A surface that mixes positive charges with greasy patches poses a double chemical problem: a binder must cover the nonpolar atoms without stranding charged groups away from water. The site considered here, on a GIY-YIG catalytic domain-containing protein from Arthrobacter, was of this kind, with lysines and arginines among alanines, prolines and aromatic rings. The binder was an antibody Fv. All structures and binding effects were computed, and none was tested by experiment.

Target sequence: MNDLKWTATAPASKAWKAMPFAPGIYKIYLTGALPKDANWPAELAPLKRGDLLYVGKATNLRSRAKHHAVQTSKSTLRRSLAAILGLQAQWHGKSAHPRLTDVDEEVLSAWIVANLGMAFAVVDDLEPVAALEDAMREELCPPLNRDGRTPEQLHVSEAAGASQRNALRDKG

Starting heavy and light chains: VH: EVKLEESGGGLVQPGGSMKLSCAASGFTFSDSQMDWVRQSPEKGLEWVAEINDKSLNYATNYAESVKGRFTISRDDSRSVVYLQMNNLKPEDTGIYYCTGNVFEYWGQGTTLTVSS VL: DIVLTQSPASLAVSLGQRATISCRASESVSDGLGILINWFQQKAGQPPKFLIYATSYLQSGVPARFSGSGSGTDFSLIIHPVEEDDTAVYFCQQVLWDPVTFGGGTKLEIK

The two are predicted to dock like this:
């Protein structure tokens, strides 16, 4: 556990297909820049190249990478980024989490490929992984893991409210 | 235990049609991408087609050499993936493997021979 | 299409020695940050079996005598020490760029 083997990759839609079918830990960091008109909260420090954005763990790294690569409804990272980039959420049926239009899913995925990096490490046992993930979040304070103060919560909630109001209007 | 069992192979004349089936068990089929891969002495391993799960709208993709002639489909209620092959050519001859969860699981293969 | 060229096509190695199998890609199989080559083992009369993910991660149950490495366009599978059970054909694969492609295979025999 002391020396995890970290492997760098892009969190791109195709890279998830090469990820190990194994438990592990991962981190997401900035390799590019936010657009000037991004909805980044003024109270947070500006992001710079190399900043850690998110830390996670998975019982199956491949499945988790797929969520982040292509499935907004299953990825807090994607929902946070959609809000930051101003992409509109859509509720569908009884889903607890929104998705985007097909076009906006592609826009988000392309942006992720161009601007984010990922590093992952395979582990033998998830129990140490949970403790390691918690330690990394406490020490590094990644902005997209924070509750109550992230742009994700604010912007996703605003988009969800707009979608709900539109649905009520259509019912009459 | 994961099992993938292909069936439907055999001898067919050029220009003919054949439908392969692959019955799956031992994993959550409805959450898995399924692929067909073929193998011949001349070309080795060659990816043929993929079909995604419902969360990706069952999106399909095909090797250029089979596009327009082959159709991949799936039945999640029966946990079966199919490959409909039309206008078969001698170069389609080979062992056809059903694969699951992006090449994690492989069946034993079924042999297709396209010959006069 | 990315062409994966394996060398040698056939390899005979004495028991206990080192086997090195090369895979060269016609274009980089890097996503700009990482290296994404898989390896498969196929024993006679069997389908291929996943051996190595993402250049260097062993599949569960694969012995530590297998290792993978490489960068850019040049990748290697190393088996050391070679055992009789390693008689097989070995294939590299890339999944990063469409279409998915495989190497032509390297047949390993034990002397």
């Amino acid at each position: 556990m002391n020396d995890l083997k970290w492997t760098a990759t892009a969190p791109a839609s195709k890279a998830w297909k090469a990820m190990p079918f194994a438990p592990g830990i991962y981190k997401i960091y900035l390799t590019g820049a936010l657009p000037k008109d991004a909805n980044w909260p003024a109270e947070l420090a500006p992001l710079k190249r190399g900043d850690l954005l998110y830390v996670g763990k998975a019982t199956n790294l491949r499945s988790r990478a797929k969520h982040h690569a292509v499935q907004t409804s299953k990825s807090t990272l994607r929902r946070s980024l959609a809000a930051i980039l101003g992409l509109q959420a859509q509720w569908h049926g009884k889903s607890a989490h929104p998705r985007l239009t097909d076009v906006d899913e592609e826009v988000l995925s392309a942006w992720i490929v161009a601007n984010l990096g990922m590093a992952f490490a395979v582990v033998d046992d998830l129990e140490p992984v949970a403790a390691l993930e918690d330690a990394m979040r406490e020490e590094l304070c990644p902005p997209l893991n924070r509750d109550g103060r992230t742009p994700e919560q604010l912007h996703v909630s605003e988009a969800a409210g707009a979608s709900q109001r539109n649905a009520l209007r259509d019912k009459g | 235990e994961v099992k993938l069992e292909e069936s439907g192979g055999g001898l067919v004349q050029p220009g003919g049609s054949m439908k392969l089936s692959c019955a799956a068990s031992g994993f959550t089929f409805s959450d898995s991408q399924m692929d067909w891969v073929r193998q011949s002495p001349e070309k080795g391993l060659e990816w043929v087609a993929e079909i995604n799960d419902k969360s990706l709208n069952y999106a399909t993709n095909y090797a250029e050499s089979v596009k327009g002639r082959f159709t991949i489909s799936r039945d999640d209620s029966r946990s079966v993936v199919y490959l409909q092959m039309n206008n078969l050519k001698p170069e389609d001859t080979g062992i056809y493997y059903c694969t699951g969860n992006v090449f994690e699981y492989w069946g034993q293969g079924t042999t297709l021979t396209v010959s006069s | 299409d990315i062409v994966l060229t394996q060398s040698p096509a056939s390899l005979a190695v004495s028991l206990g020695q080192r086997a090195t199998i090369s895979c060269r890609a016609s274009e980089s199989v890097s996503d700009g940050l990482g290296i994404l080559i898989n390896w498969f083992q196929q024993k006679a009369g069997q389908p291929p079996k996943f051996l190595i993910y993402a250049t260097s991660y062993l599949q569960s149950g694969v012995p530590a005598r297998f290792s993978g490495s490489g960068s850019g366009t040049d990748f290697s599978l190393i088996i050391h020490p070679v055992e009789e059970d390693d008689t097989a054909v070995y294939f590299c694969q890339q999944v990063l760029w469409d279409p998915v492609t495989f190497g032509g295979g390297t047949k390993l025999e034990i002397k």

Numbering runs sequentially along each chain rather than by an antibody scheme. Binder residues are marked heavy-chain or light-chain; all others belong to the target.

In the starting design, the first lead, the heavy chain met Trp16, Lys17, Phe21, Arg62 and Lys66. The light chain spread across the stretch from Lys5 to Phe21 and reached Phe120 and Val122.

Consider the first mutant, heavy-chain leucine 56 to isoleucine and glutamate 104 to aspartate with light-chain glycine 32 to leucine, which was predicted to improve binding. The isoleucine kept the contact with Val70 and added Lys66. The aspartate traded packing on Phe21 for a salt bridge with Arg62. The new leucine lay against Thr31 and Arg49, where glycine had made no lasting contact, and light-chain Asp31 also paired with Arg49. These gains presumably outweighed a few losses elsewhere, though no mutation could be credited alone. All three were carried forward.

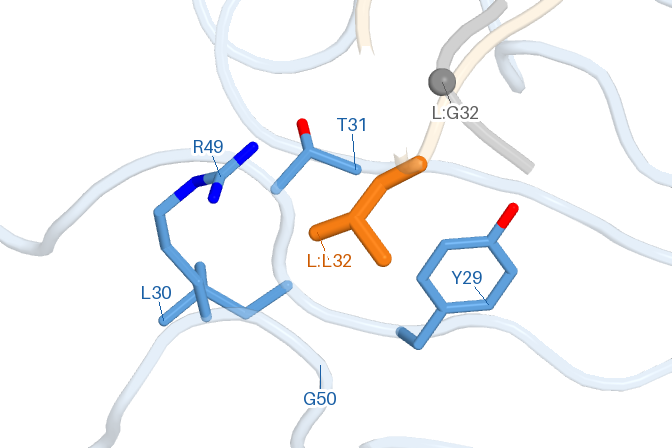
Light-chain glycine 32 to leucine near Thr31 and Arg49, the old binder overlaid on the new pose, with the old side chain gray, the new orange and target residues blue. Each close-up shows one of several predicted models, with close polar atoms joined by dashes; only those that persist from model to model count as bonds in the text.

Heavy-chain asparagine 52 to glycine with valine 102 to isoleucine was predicted to reduce affinity sharply compared with the current lead. The asparagine had only grazed Trp16, and the isoleucine touched Trp16 and Lys17 as valine had. Yet the pose shifted and several light-chain contacts disappeared. Extra bulk or a looser loop might have been responsible.

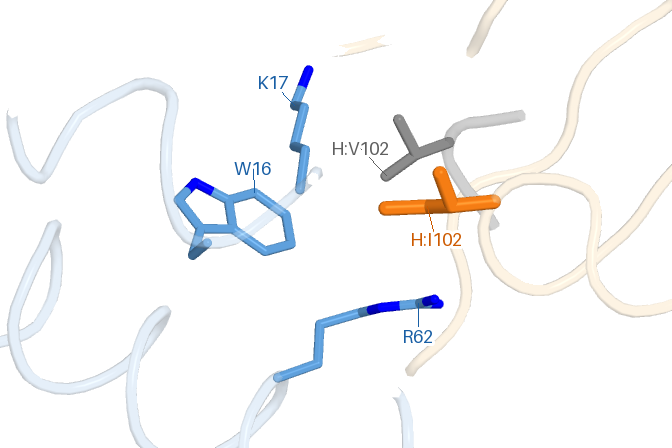
Heavy-chain valine 102 to isoleucine, with Trp16, Lys17 and Arg62.

For light-chain valine 95 to leucine with valine 100 to isoleucine, the computed result was an improvement. The leucine kept Lys17 but let go of Ala18, while neither side chain at the second position engaged the target steadily. The gains lay elsewhere: heavy-chain Ser55 hydrogen-bonded to Lys66, heavy-chain Ile56 reached Trp16, and light-chain Leu36 met Ala8. The larger side chains may have adjusted how the Fv sat. This mutant became the current lead.

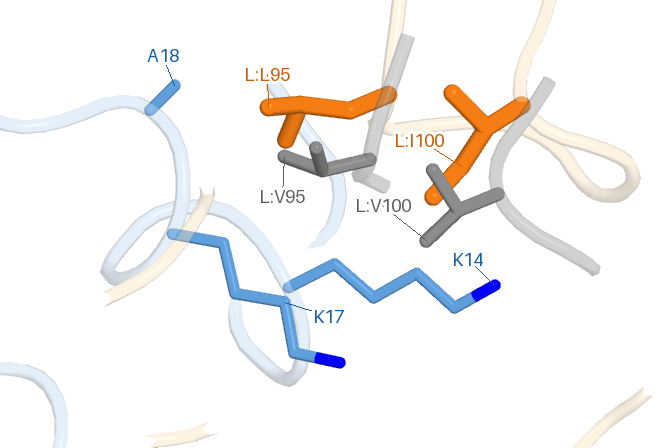
Light-chain valine 95 to leucine and valine 100 to isoleucine, with Lys14, Lys17 and Ala18.

The mutant light-chain aspartate 31 to glutamate behaved in the model as an improved binder. Surprisingly, it gave up the salt bridge with Arg49 and made no steady contact in its place. However, heavy-chain Asn101 gained a hydrogen bond to Arg62, and light-chain Tyr57 gained one to the Val122 backbone while leaving Phe120. An exposed ion pair competes with water and may have been worth little. The glutamate was kept in the lead.

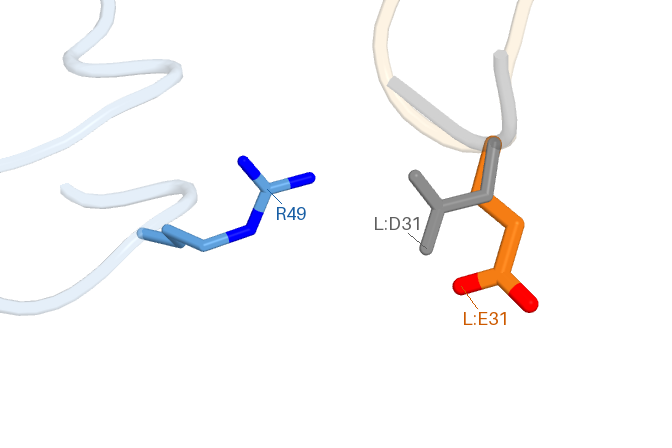
Light-chain aspartate 31 to glutamate, with Arg49.

Relative to the current lead, light-chain leucine 33 to glutamine with leucine 36 to glutamine greatly weakened the predicted association. The first leucine had covered Thr9, Ala10, Pro11 and Thr31, and the second Thr7 and Ala8. No reliable binding arrangement emerged for the mutant. Amides are costly to remove from water and probably suited these methyl-rich surfaces poorly.

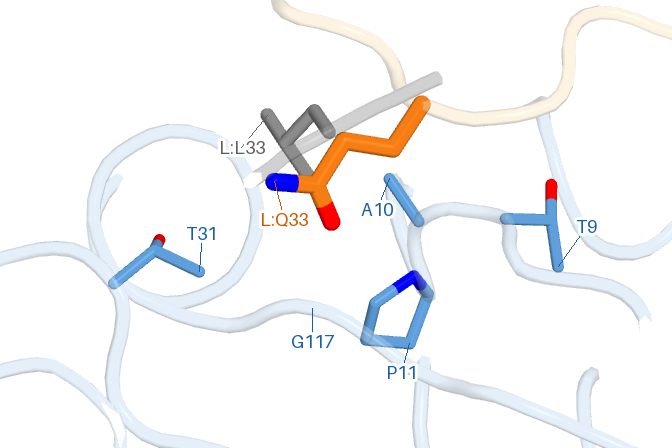
Light-chain leucine 33 to glutamine, with Thr9, Ala10, Pro11 and Thr31.

Consider next light-chain glycine 34 to asparagine with tyrosine 57 to leucine, which left predicted binding about the same. The asparagine preserved glycine's backbone hydrogen bond with Thr9, added another, and touched Ala8. The leucine forfeited tyrosine's bonds to the Lys5 and Val122 backbones but nestled against Pro20, Phe120 and Val122. Gains and losses seemingly cancelled, and the lead stood.

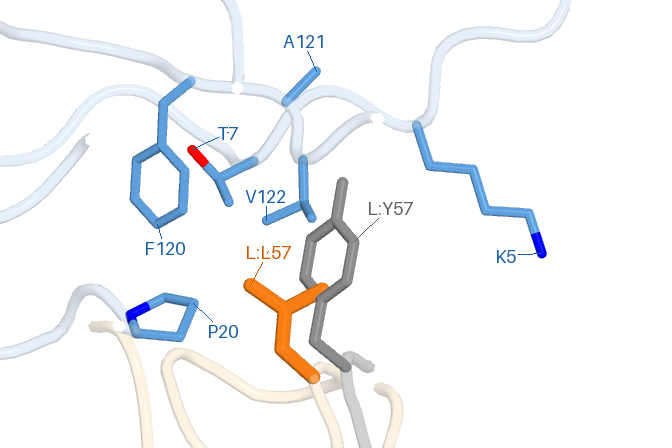
Light-chain tyrosine 57 to leucine, with Lys5, Pro20, Phe120 and Val122.

Heavy-chain asparagine 52 to glutamate and serine 55 to threonine, with light-chain isoleucine 35 to leucine, were predicted to preserve affinity. The glutamate turned a glancing contact into a salt bridge with Lys17, while the threonine exchanged serine's hydrogen bond to Lys66 for packing on Gln71. The leucine, like the isoleucine, only brushed Ala8. One polar interaction may simply have paid for another; none of these mutations was kept.

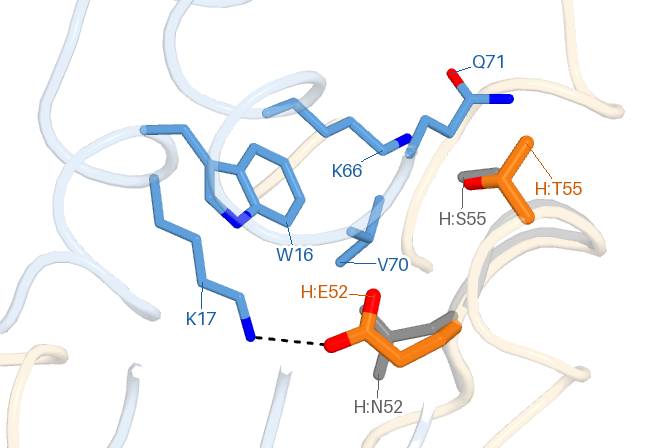
Heavy-chain serine 55 to threonine and asparagine 52 to glutamate, with Lys17, Lys66 and Gln71.

For heavy-chain isoleucine 56 to asparagine with light-chain leucine 36 to glutamate and serine 56 to phenylalanine, the prediction was a major setback. The model could not place this mutant with confidence. Polar groups replaced the hydrocarbon that had covered Trp16, Lys66 and Val70 on one side and Thr7 and Ala8 on the other, and a ring appeared where serine's backbone had bonded to Lys5. Any of these could have contributed.

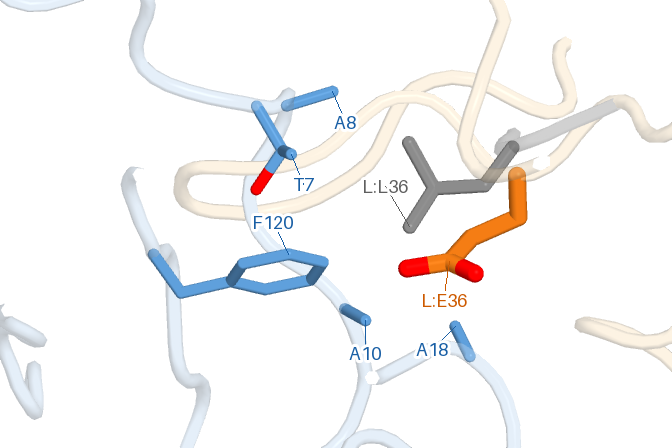
Light-chain leucine 36 to glutamate, overlaid on the earlier pose, with Thr7, Ala8 and Ala10.

The mutant light-chain leucine 96 to tyrosine behaved computationally as a severely compromised binder. Leucine had fitted against Ala10, Pro11 and Lys14; tyrosine kept Ala10 and reached Ala18 but lost the other two. The long, flat ring apparently could not reproduce the branched side chain's fit.

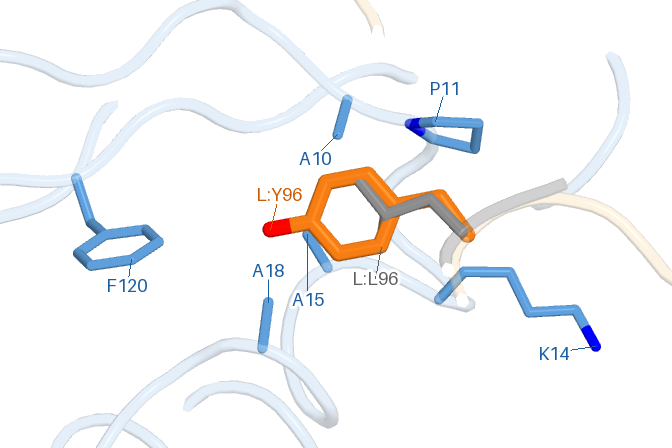
Light-chain leucine 96 to tyrosine, with Ala10, Pro11, Lys14 and Ala18.

Relative to the current lead, light-chain leucine 32 to asparagine with tyrosine 57 to asparagine markedly weakened the modelled association. The first asparagine abandoned Thr31 and Arg49. The second bonded to Thr7 but lost tyrosine's hold on Lys5 and Val122, and light-chain Leu33 slipped off Thr9 and Thr31. A new hydrogen bond probably could not repay so much lost packing.

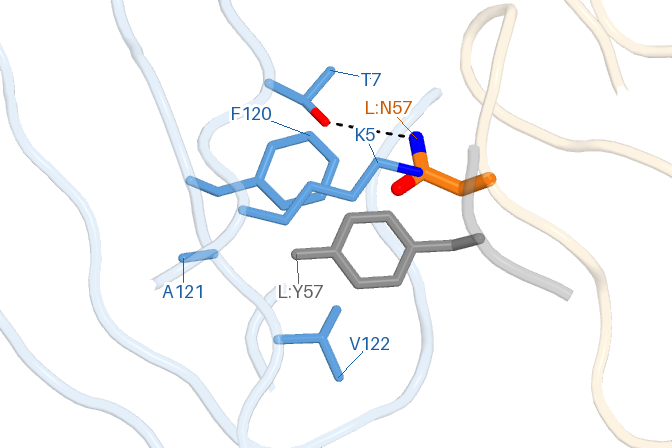
Light-chain tyrosine 57 to asparagine, with Lys5, Thr7 and Val122.

Consider light-chain leucine 32 to tyrosine, leucine 36 to tryptophan and alanine 54 to leucine, which together made predicted binding much worse. The original residues had rested on Thr31 and Arg49, on Thr7 and Ala8, and on Phe120, respectively. With all three enlarged, the pose became uncertain, suggesting crowding at one or more sites.

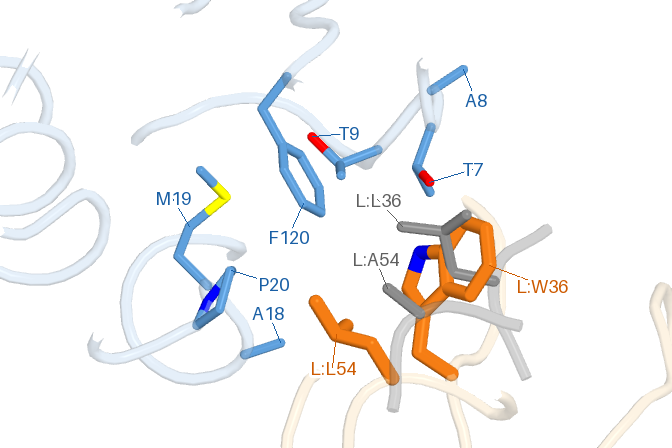
Light-chain leucine 36 to tryptophan and alanine 54 to leucine, with Thr7, Ala8 and Phe120.

Heavy-chain aspartate 53 to leucine was predicted to reduce affinity drastically. It removed the carboxylate paired with Lys66, and no dependable pose remained. Since this mutation came alone, it argued that this salt bridge mattered, unlike the dispensable one to Arg49.

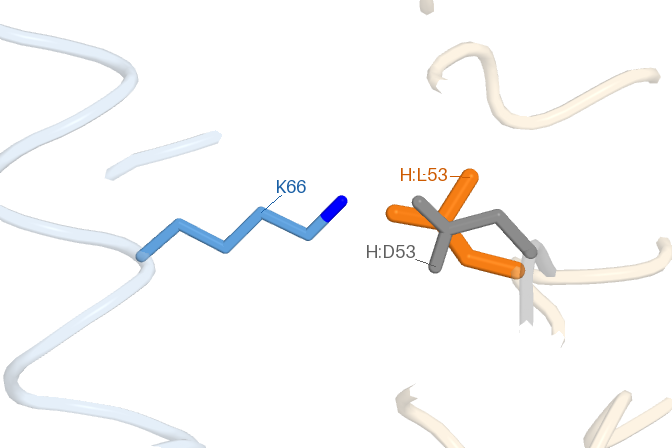
Heavy-chain aspartate 53 to leucine, overlaid on the earlier pose, with Lys66.

For light-chain serine 30 to asparagine, the computed result was a neutral change. Serine had no stable contact and asparagine merely skimmed Arg49, as befitted a position at the rim. The lead was unchanged.

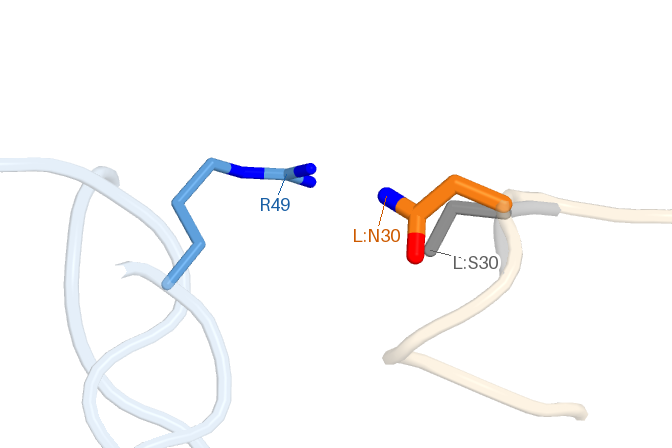
Light-chain serine 30 to asparagine, with Arg49.

The mutant light-chain serine 56 to glutamine behaved in the model as a binder equivalent to the current lead. Serine had bonded to Lys5 through its own backbone, and glutamine bonded to the backbone of Lys5. Either polar residue seemed to serve, and serine stayed.

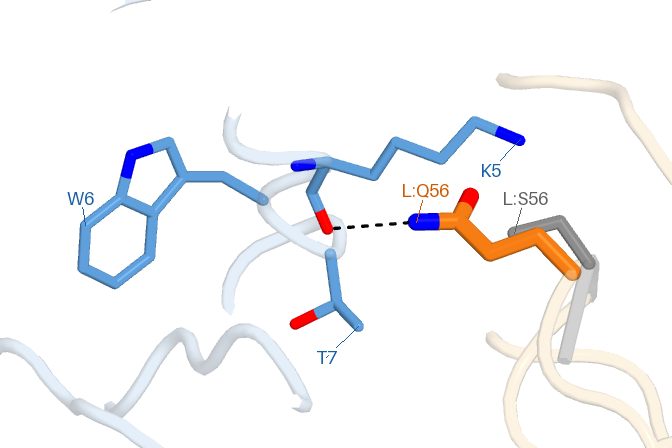
Light-chain serine 56 to glutamine, with Lys5, Trp6 and Thr7.

Relative to the current lead, heavy-chain serine 55 to threonine with light-chain leucine 36 to alanine strongly weakened the predicted association. Threonine again swapped Lys66 for Gln71. Alanine lost Thr7 and Ala8 and scarcely reached Ala18, and the pose moved. Because the threonine had been tolerated in an earlier combination, the truncated leucine was the likelier cause.

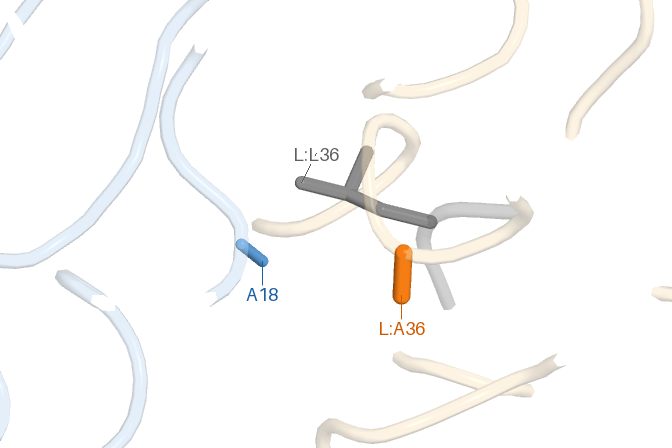
Light-chain leucine 36 to alanine near Ala18, the old binder overlaid on the new pose.

Consider light-chain leucine 96 to lysine, which was predicted to worsen binding greatly. No convincing pose replaced the leucine's fit against Ala10, Pro11 and Lys14. A positive charge on a nonpolar patch beside Lys14 was plausibly repelled. Together with the tyrosine result, this suggested that both shape and nonpolar character mattered here.

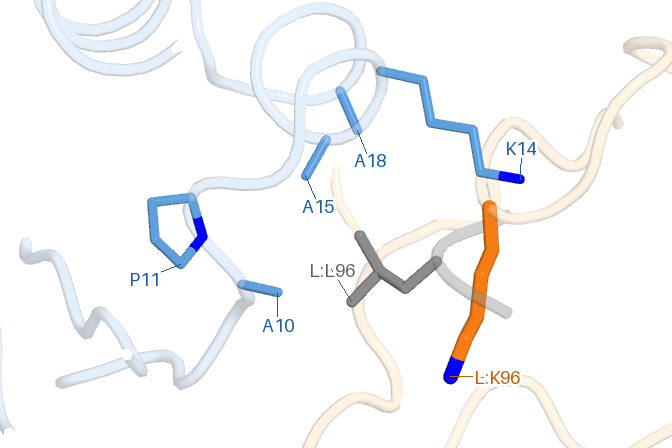
Light-chain leucine 96 to lysine, with Ala10, Pro11 and Lys14.

The best design overall was the lead that emerged from the fourth mutant, carrying heavy-chain Ile56 and Asp104 and light-chain Glu31, Leu32, Leu95 and Ile100. Its interface was modelled with confidence, and its predicted binding far surpassed the start's.

Final heavy and light chains: VH: EVKLEESGGGLVQPGGSMKLSCAASGFTFSDSQMDWVRQSPEKGLEWVAEINDKSINYATNYAESVKGRFTISRDDSRSVVYLQMNNLKPEDTGIYYCTGNVFDYWGQGTTLTVSS VL: DIVLTQSPASLAVSLGQRATISCRASESVSELLGILINWFQQKAGQPPKFLIYATSYLQSGVPARFSGSGSGTDFSLIIHPVEEDDTAVYFCQQLLWDPITFGGGTKLEIK

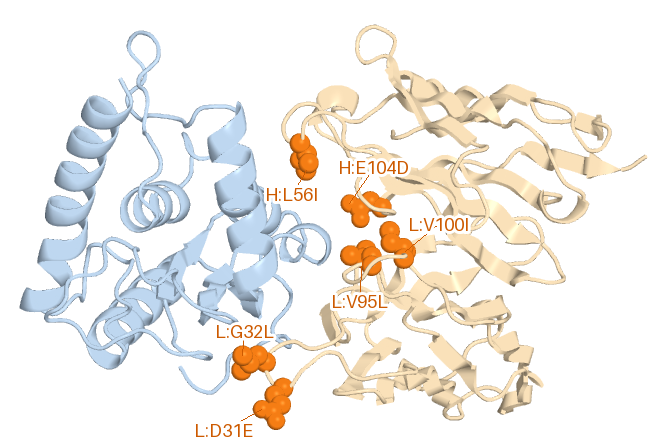
The whole final complex, target pale blue and binder pale orange, with side chains that differ from the start as orange spheres.

The predictions favored acids facing the target's basic residues, most clearly heavy-chain Asp53 at Lys66. The best design also paired heavy-chain Asp104 with Arg62, heavy-chain Glu50 with Lys17 and light-chain Asp98 with Lys14. They favored medium-sized aliphatic side chains on the nonpolar surfaces, most clearly light-chain Leu96 on Ala10, Pro11 and Lys14. Evidence from combined mutations supported light-chain Leu32, Leu33 and Leu36 along Thr7 to Pro11 and Thr31, heavy-chain Ile56 by Trp16 and Val70, and tyrosine or leucine at light-chain 57 against Val122. Light-chain 30 and 56 tolerated polar exchanges. What the models disfavored was removing the acid at Lys66, or making the light-chain leucines polar, charged, aromatic or much smaller.